# Side-chain swaps in a minibinder for replication protein A 14 kDa subunit B-like

The target was replication protein A 14 kDa subunit B-like, from Solanaceae.

Target sequence: MDTSNPAVFVNAELLRSYVGRKVRAVIQVMRSDGGTVIGRSTDEQQIAVKGNPPGPLTTFVEVIGIADSNQSIRAEIWSNFGDTLDTHSYNHVCLLANGDYKHLFI

Starting binder sequence: MKKEEIKEAIRKVIKNSKNPTEAAIKILSNPELAKEFIEKMGKIFGIEDEEEKLATALKAILDLAQKPPEEIEKILEELQ

Modelled complex:
């Protein structure tokens, strides 16, 4: 793993482009299922997040980890964002960071 | 809003945010705070493209939110 690369901002659609890369995503937690957290990304598609959170999760959580498939992340860091989040603004961050000027963020 | 009031609002957002991502969302969601970063990036780097100004501003906010308080203050004093 190349720890010198910044984590790429992704939603579920963008995740497909970054398998094997370090990514960061915000999810709305839907359920936990034996070492996997199923969440809704800010583009309303699901992401499976593998790993054990360090404690109870709030409704919205940011995960940083390795994209290990088109629809899953192996989490390294979990950050609770609380029970409300401006998901539209976060999705805009993802789109902006992956647009014509993504070299500033990747 | 006056420049000093804008700077103080930025300080407060950064101080009260859990991480740089939350700070960026809060600042970019506030038109007056976002305008400060977007216009400054355009002037400093000669950027005309609106998407480029916005992307550059986002990067600047993310970098700023990771700095220790004394460096944040120095950078905010340069936002004029």
């Amino acid at each position: 793993m190349d720890t010198s690369n910044p984590a790429v901002f992704v939603n579920a659609e963008l995740l497909r482009s970054y398998v094997g890369r370090k990514v960061r995503a915000v999810i709305q937690v839907m359920r936990s299922d034996g070492g996997t957290v199923i969440g809704r990304s800010t583009d309303e598609q699901q992401i499976a997040v593998k790993g054990n959170p360090p404690g109870p999760l709030t409704t919205f959580v940011e995960v940083i980890g390795i994209a290990d498939s088109n629809q899953s992340i192996r989490a390294e860091i979990w950050s609770n964002f609380g029970d409300t989040l401006d998901t539209h603004s976060y999705n805009h961050v993802c789109l902006l960071a992956n647009g014509d000027y993504k070299h500033l963020f990747i | 809003m006056k420049k000093e009031e804008i700077k103080e609002a930025i300080r407060k957002v950064i101080k009260n945010s859990k991480n740089p991502t939350e700070a960026a969302i809060k600042i970019l969601s506030n038109p007056e705070l976002a305008k400060e970063f977007i216009e400054k990036m355009g002037k400093i780097f000669g950027i005309e493209d609106e998407e480029e100004k916005l992307a550059t501003a986002l990067k600047a906010i993310l970098d700023l939110a990771q700095k220790p308080p004394e460096e944040i203050e120095k950078i905010l004093e340069e936002l004029q």

All structures and changes in binding described here were computed, not measured in the lab.

## Contacts around target Phe81, Tyr90 and Tyr101

The first variant put glutamine in place of Asn19, a binder loop residue that lay against target Phe81. Relative to the starting design, which served as the reference, the predicted effect was strongly negative. No reliable binding arrangement emerged, perhaps because the site had little room for an amide one carbon longer.

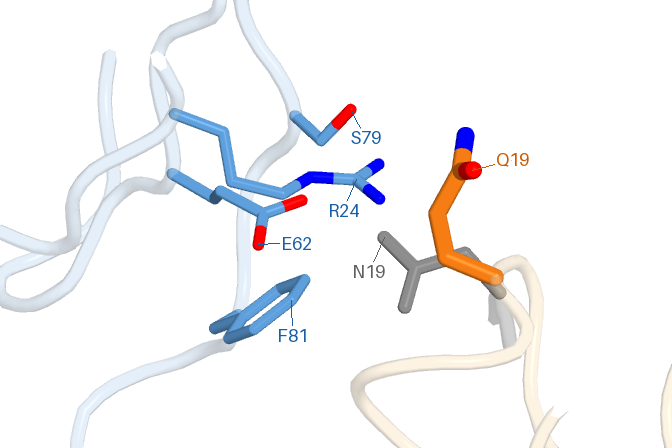
Glutamine in place of binder Asn19, with the old side chain gray, the new one orange, and target Arg24, Glu62, Ser79 and Phe81 blue. Each close-up shows one of several predicted models, with close polar atoms joined by dashes; the text goes by what most predictions agree on, which may be fewer bonds.

Asparagine was next tried in place of Glu52, which rested on target Tyr101 from binder helix 4. This had a large negative predicted effect, and the binder's placement became uncertain. The shorter side chain may have failed to reach the ring, and asparagine also supports helices poorly.

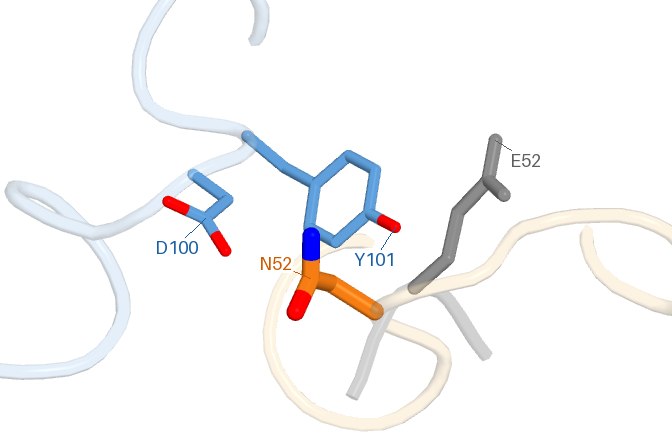
Asparagine in place of binder Glu52, overlaid on the reference pose near target Asp100 and Tyr101.

One turn along that helix, asparagine went in place of Ala55, whose methyl group sat against target Tyr101 and Phe105. Again the predicted effect was strongly negative. The complex could not be modelled with confidence, plausibly because a larger, polar group fitted badly between these aromatic rings.

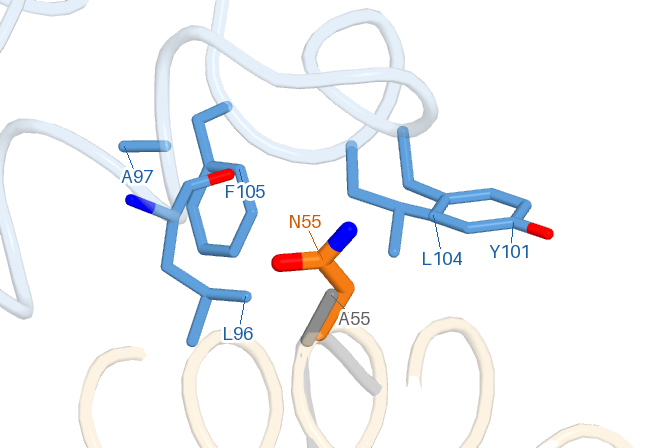
Asparagine in place of binder Ala55, overlaid on the reference pose beside target Leu96, Tyr101 and Phe105.

Another variant combined tryptophan in place of the same Ala55 with methionine in place of Glu22, a binder helix 2 residue touching target Phe81. The pair had a large negative predicted effect and gave no dependable pose. Crowding at position 55 would explain both this and the asparagine result, although the methionine's part was not isolated.

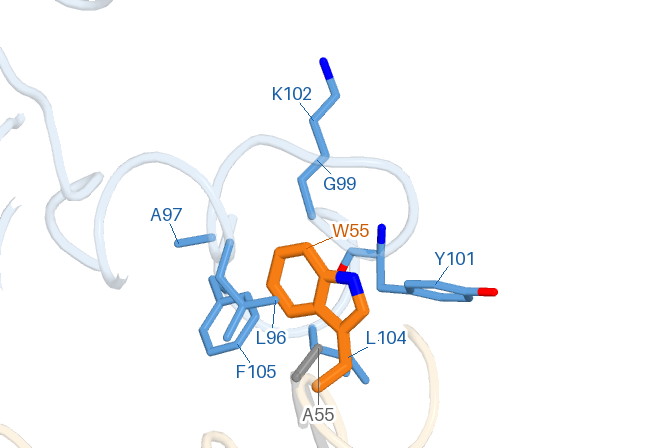
Tryptophan in place of binder Ala55, overlaid on the reference pose among target Leu96, Tyr101, Leu104 and Phe105.

Binder helix 2 then received methionine in place of Ile25 and valine in place of Ser29. The isoleucine had contacted target Ser89 and Tyr90, and the serine had hydrogen-bonded to target Asp86 and Ser89. The predicted effect was strongly negative, so the starting design remained the reference. Docking was uncertain; either the changed shape at position 25 or a nonpolar group facing polar partners could have been responsible.

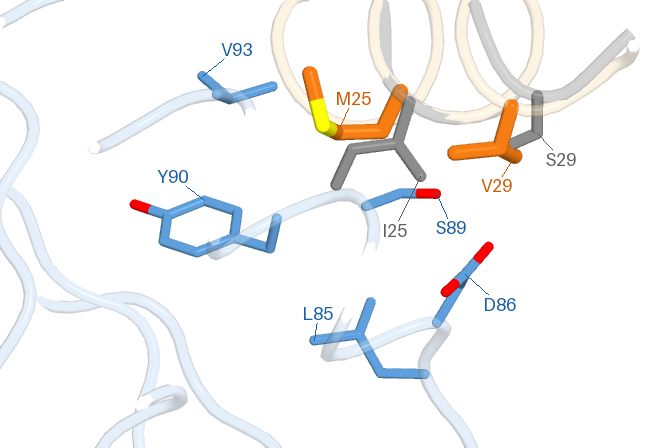
Methionine and valine in place of binder Ile25 and Ser29, overlaid on the reference pose near target Asp86, Ser89 and Tyr90.

## Binder helix 4 and the loop before helix 2

Methionine was introduced in place of Leu54, which leaned on target Leu96 from binder helix 4. The predicted effect was neutral, and the swap was not kept. Methionine reached target His92 as well as Leu96, and binder Glu51 gained a hydrogen bond to the backbone of target Asp100, but these additions apparently counted for little.

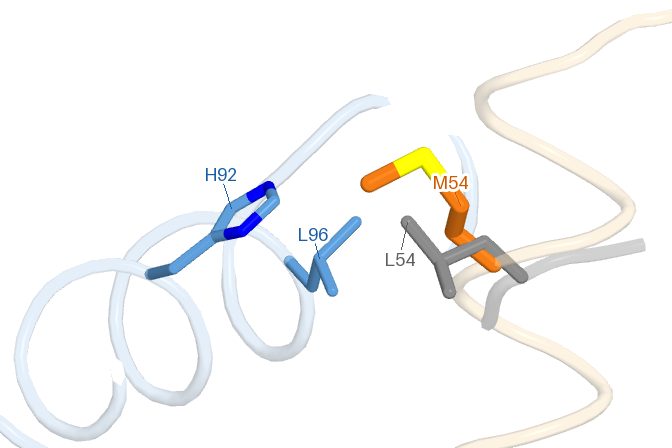
Methionine in place of binder Leu54, with target His92 and Leu96.

In the same helix, aspartate in place of Glu52 was paired with methionine in place of Lys59; the original residues had touched target Tyr101 and Phe105, respectively. A large negative predicted effect followed, with no well-defined complex. Like asparagine, aspartate is short and a poor helix former, which suggested a shared cause at position 52 without excluding a role for the methionine.

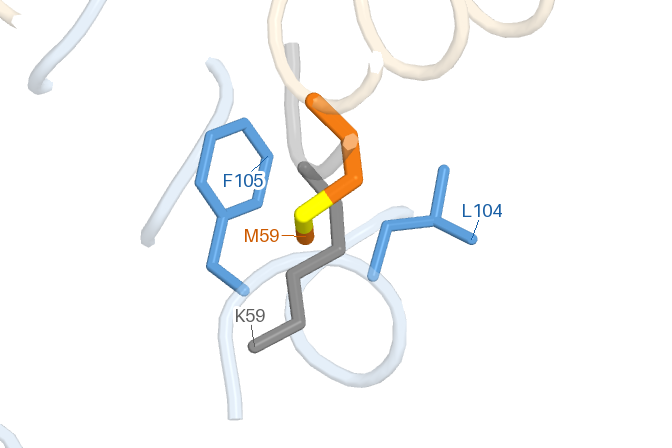
Methionine in place of binder Lys59, with target Leu104 and Phe105.

The next binder carried lysine in place of Glu22, the neighbour of target Phe81, and glutamine in place of Glu51, a helix 4 residue lying on target Tyr101 near the like-charged Asp100. Together they had a roughly neutral predicted effect, and the reference stood. Lys22 kept the ring contact and hydrogen-bonded to the backbone of target Asn80, whereas Gln51 only grazed target Leu96 and Tyr101. Binder Ser29 also lost its hydrogen bonds, so the losses may have offset any relief of charge repulsion.

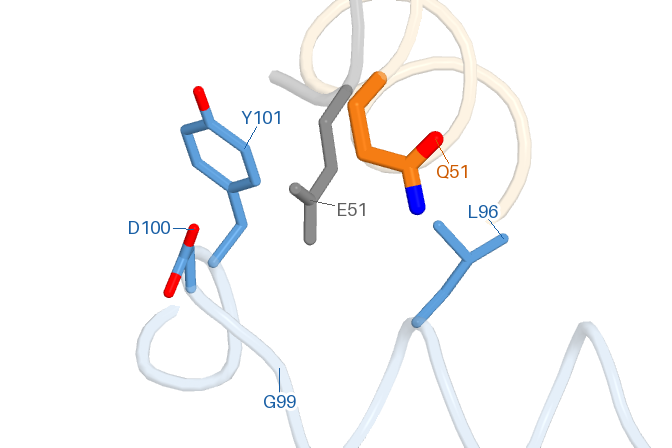
Glutamine in place of binder Glu51, with target Leu96, Asp100 and Tyr101.

Phenylalanine in place of Lys18, a binder loop residue that just brushed target Asn80, came with isoleucine in place of binder Leu54, the partner of target Leu96. Their predicted effect was strongly negative. With no trustworthy pose, an exposed aromatic group in the loop and a β-branched residue in the helix both remained possible causes.

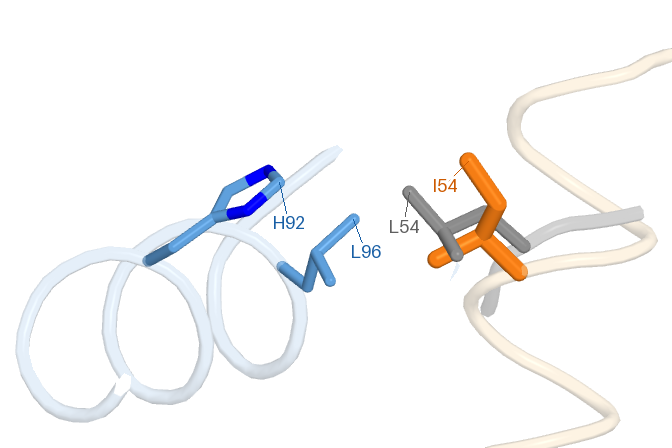
Isoleucine in place of binder Leu54, with target His92 and Leu96.

A further variant had histidine in place of binder Asn19 and isoleucine in place of binder Glu52, residues that had met target Phe81 and Tyr101, respectively. Here too the predicted effect was large and negative, and the binder could not be placed reliably. Both positions had been sensitive to single swaps, so either could have contributed.

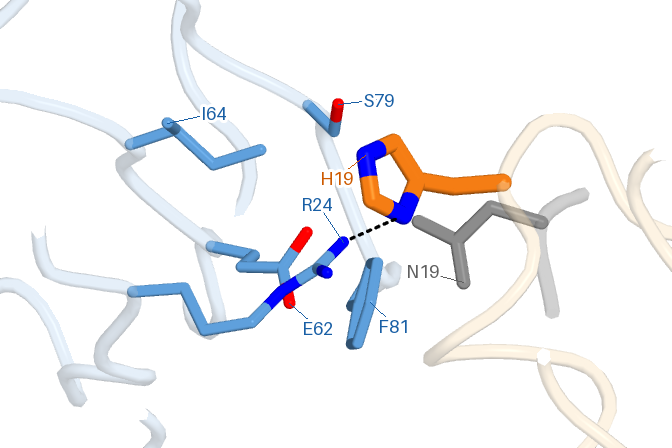
Histidine in place of binder Asn19, with target Arg24, Glu62 and Phe81.

## The hydrophobic face from target Phe81 to Phe105

Leucine in place of binder Glu22, which lay on target Phe81, was combined with threonine in place of Ile38, a binder helix 3 residue with no persistent target contact. The predicted effect was positive, and this variant became the reference. Leu22 stayed on Phe81 and binder Ile25 gained contact with target Leu85, although binder Ser29 lost its hydrogen bonds to target Asp86 and Ser89. Leucine plausibly suited the aromatic surface better than glutamate, but neither swap was tested alone.

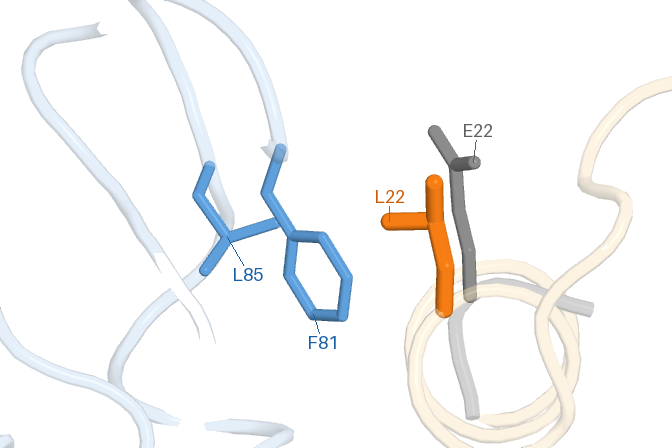
Leucine in place of binder Glu22, with target Phe81 and Leu85.

On that background, valine went in place of Leu58, which reached from binder helix 4 to target Val93, Leu96 and Phe105. This swap had a positive predicted effect and was carried into the reference. Val58 retained only the Phe105 contact, while binder Ile25 now met target Phe81. The smaller side chain may have let the helices settle more favorably, since its own contacts did not explain the gain.

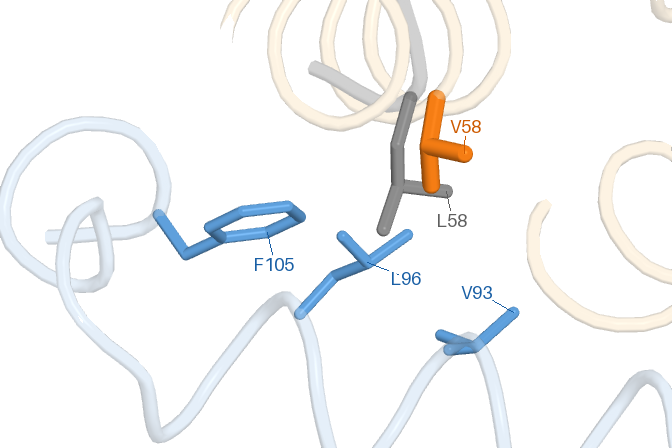
Valine in place of binder Leu58, with target Val93, Leu96 and Phe105.

Binder helix 2 next took glutamate in place of Thr21 and lysine in place of Leu28. Thr21 had nestled among target Phe9, Glu62, Phe81 and Tyr90 and hydrogen-bonded to Glu62, whereas Leu28 had only skimmed target Ser89 and Val93. The predicted effect was strongly negative, and no credible pose remained. Forcing a larger, acidic residue against Glu62 was a likely cause, though the lysine could also have mattered.

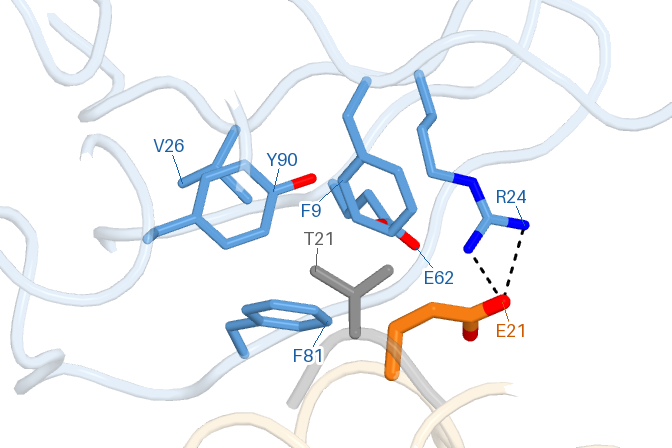
Glutamate in place of binder Thr21, with target Phe9, Arg24, Glu62, Phe81 and Tyr90.

Aspartate was then tried in place of binder Asn19, which in the current reference touched target Phe81 and hydrogen-bonded to target Glu62. The swap's predicted effect was negative. Asp19 preserved the ring contact but exchanged the hydrogen bond for a negative charge close to Glu62. Taken with the glutamine result, this suggested that the position needed both a short side chain and a hydrogen-bond donor.

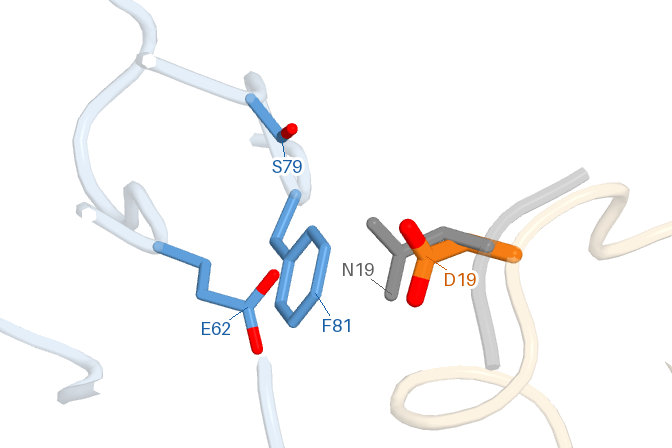
Aspartate in place of binder Asn19, with target Glu62, Ser79 and Phe81.

Threonine in place of binder Ser29, then resting on target Asp86, accompanied tryptophan in place of Leu62, which bridged target Phe9 and Phe105 from binder helix 4. The result was a large negative predicted effect, leaving the reference unchanged. Thr29 still touched Asp86, but Trp62 contacted target Phe9 and Arg24 and no longer Phe105. Binder Ile25 and Ala55 also lost hold of target Phe81 and Phe105, respectively. The bulky indole may have wedged the surfaces apart, although its effect was not separated from the threonine's.

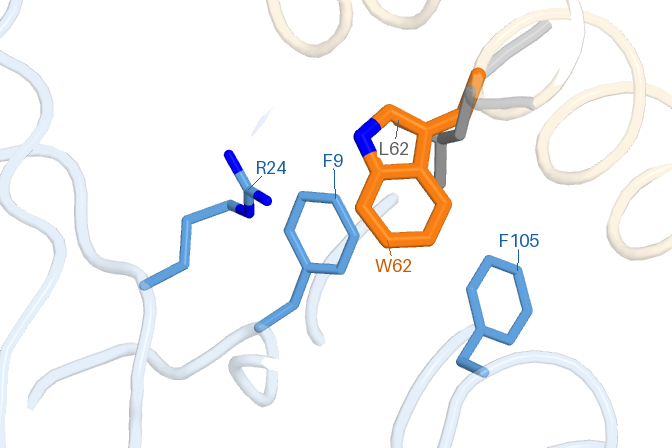
Tryptophan in place of binder Leu62, with target Phe9, Arg24 and Phe105.

## Positions behind and beside the contact surface

Threonine went in place of Ala60, a binder helix 4 residue without lasting target contact. The predicted effect was negligible, and alanine was retained. Threonine likewise stayed clear of the target, which probably explained the indifference.

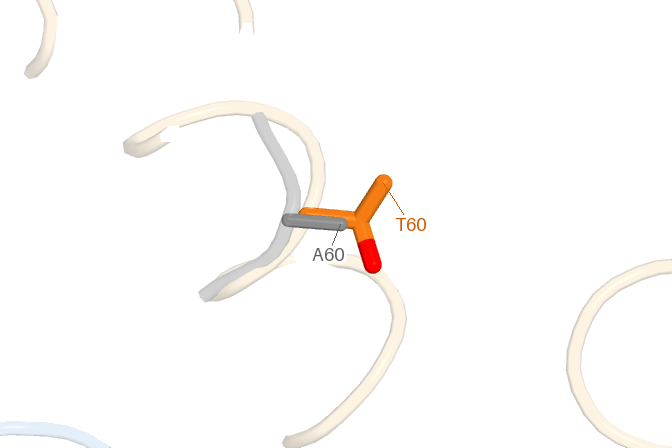
Threonine in place of binder Ala60, with no target residue near enough to draw.

Valine in place of Ile27 and arginine in place of Lys40 altered binder helices 2 and 3 at positions that did not consistently touch the target. The predicted effect proved positive, and both swaps entered the reference. Neither new residue made steady contact, but binder Ser29 regained its hydrogen bond to target Asp86. A small adjustment within the binder was possible, though the contacts did not establish a cause or show which swap mattered.

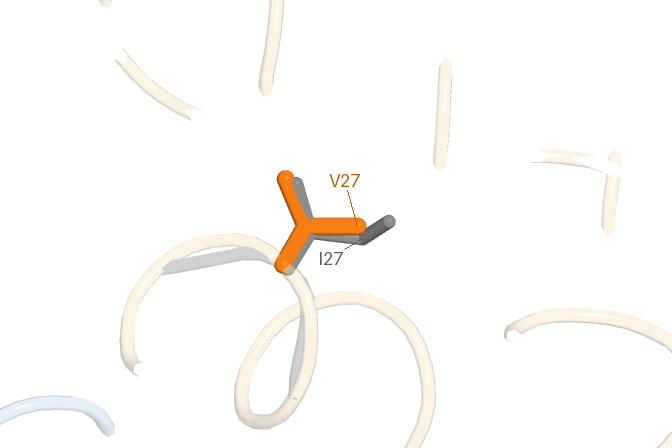
Valine in place of binder Ile27, with no target residue close enough to show.

Valine was also tested in place of binder Leu54, which by then touched both target His92 and Leu96. With a neutral predicted effect, the swap was not adopted. Val54 kept only the Leu96 contact, while binder Val58 picked up target Val93, perhaps in compensation. This tolerance made β-branching alone a less convincing explanation for the earlier variant with isoleucine here, although the backgrounds differed.

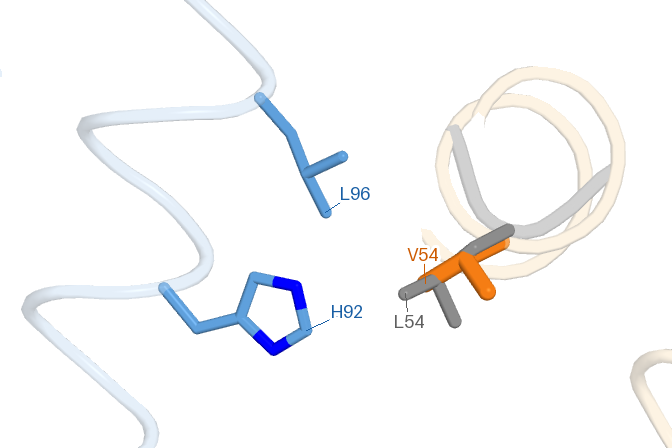
Valine in place of binder Leu54, with target His92 and Leu96.

## The interface as a whole

The best design carried leucine in place of Glu22, valine in place of Ile27, threonine in place of Ile38, arginine in place of Lys40 and valine in place of Leu58. Relative to the start, their combined predicted effect was strongly positive, and the interface was modelled with confidence.

Best binder sequence: MKKEEIKEAIRKVIKNSKNPTLAAIKVLSNPELAKEFTERMGKIFGIEDEEEKLATAVKAILDLAQKPPEEIEKILEELQ

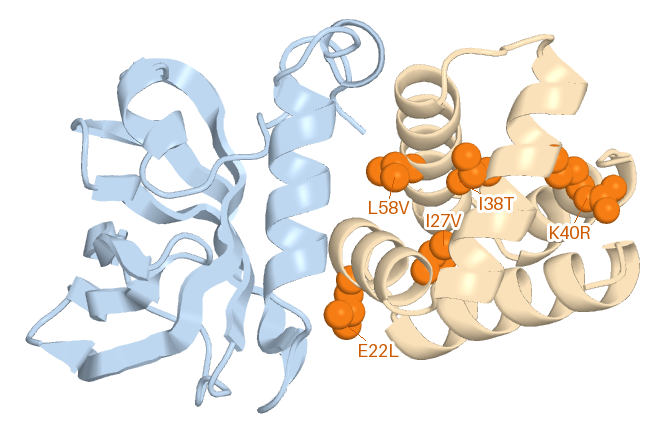
The whole final complex, with the target pale blue, the binder pale orange and the side chains that differ from the start as orange spheres.

The predictions favored modestly sized nonpolar side chains over the target's aromatic face. Binder Leu22 and Ile25 covered target Phe81, with Ile25 extending to Leu85 and Tyr90, while binder Ala55, Val58 and Leu62 gathered around target Phe105. Binder position 54 accepted leucine, methionine or valine against target Leu96. Small polar residues supplied hydrogen bonds: binder Asn19 and Thr21 to target Glu62, Thr21 also to target Arg24, Ser29 to target Asp86 and Ser89, and the unvaried Asp49 to target Tyr101. The Ser29 bonds appeared less essential, since one variant improved while losing them.

On the evidence of single swaps, the predictions favored avoiding extra length or negative charge at binder position 19, a short amide at 52, where glutamate lay along target Tyr101, and a larger polar residue at 55. Paired swaps argued more tentatively against an acidic residue at 21 and tryptophan at 55 or 62. Overall, they favored a close fit of compact side chains over added bulk.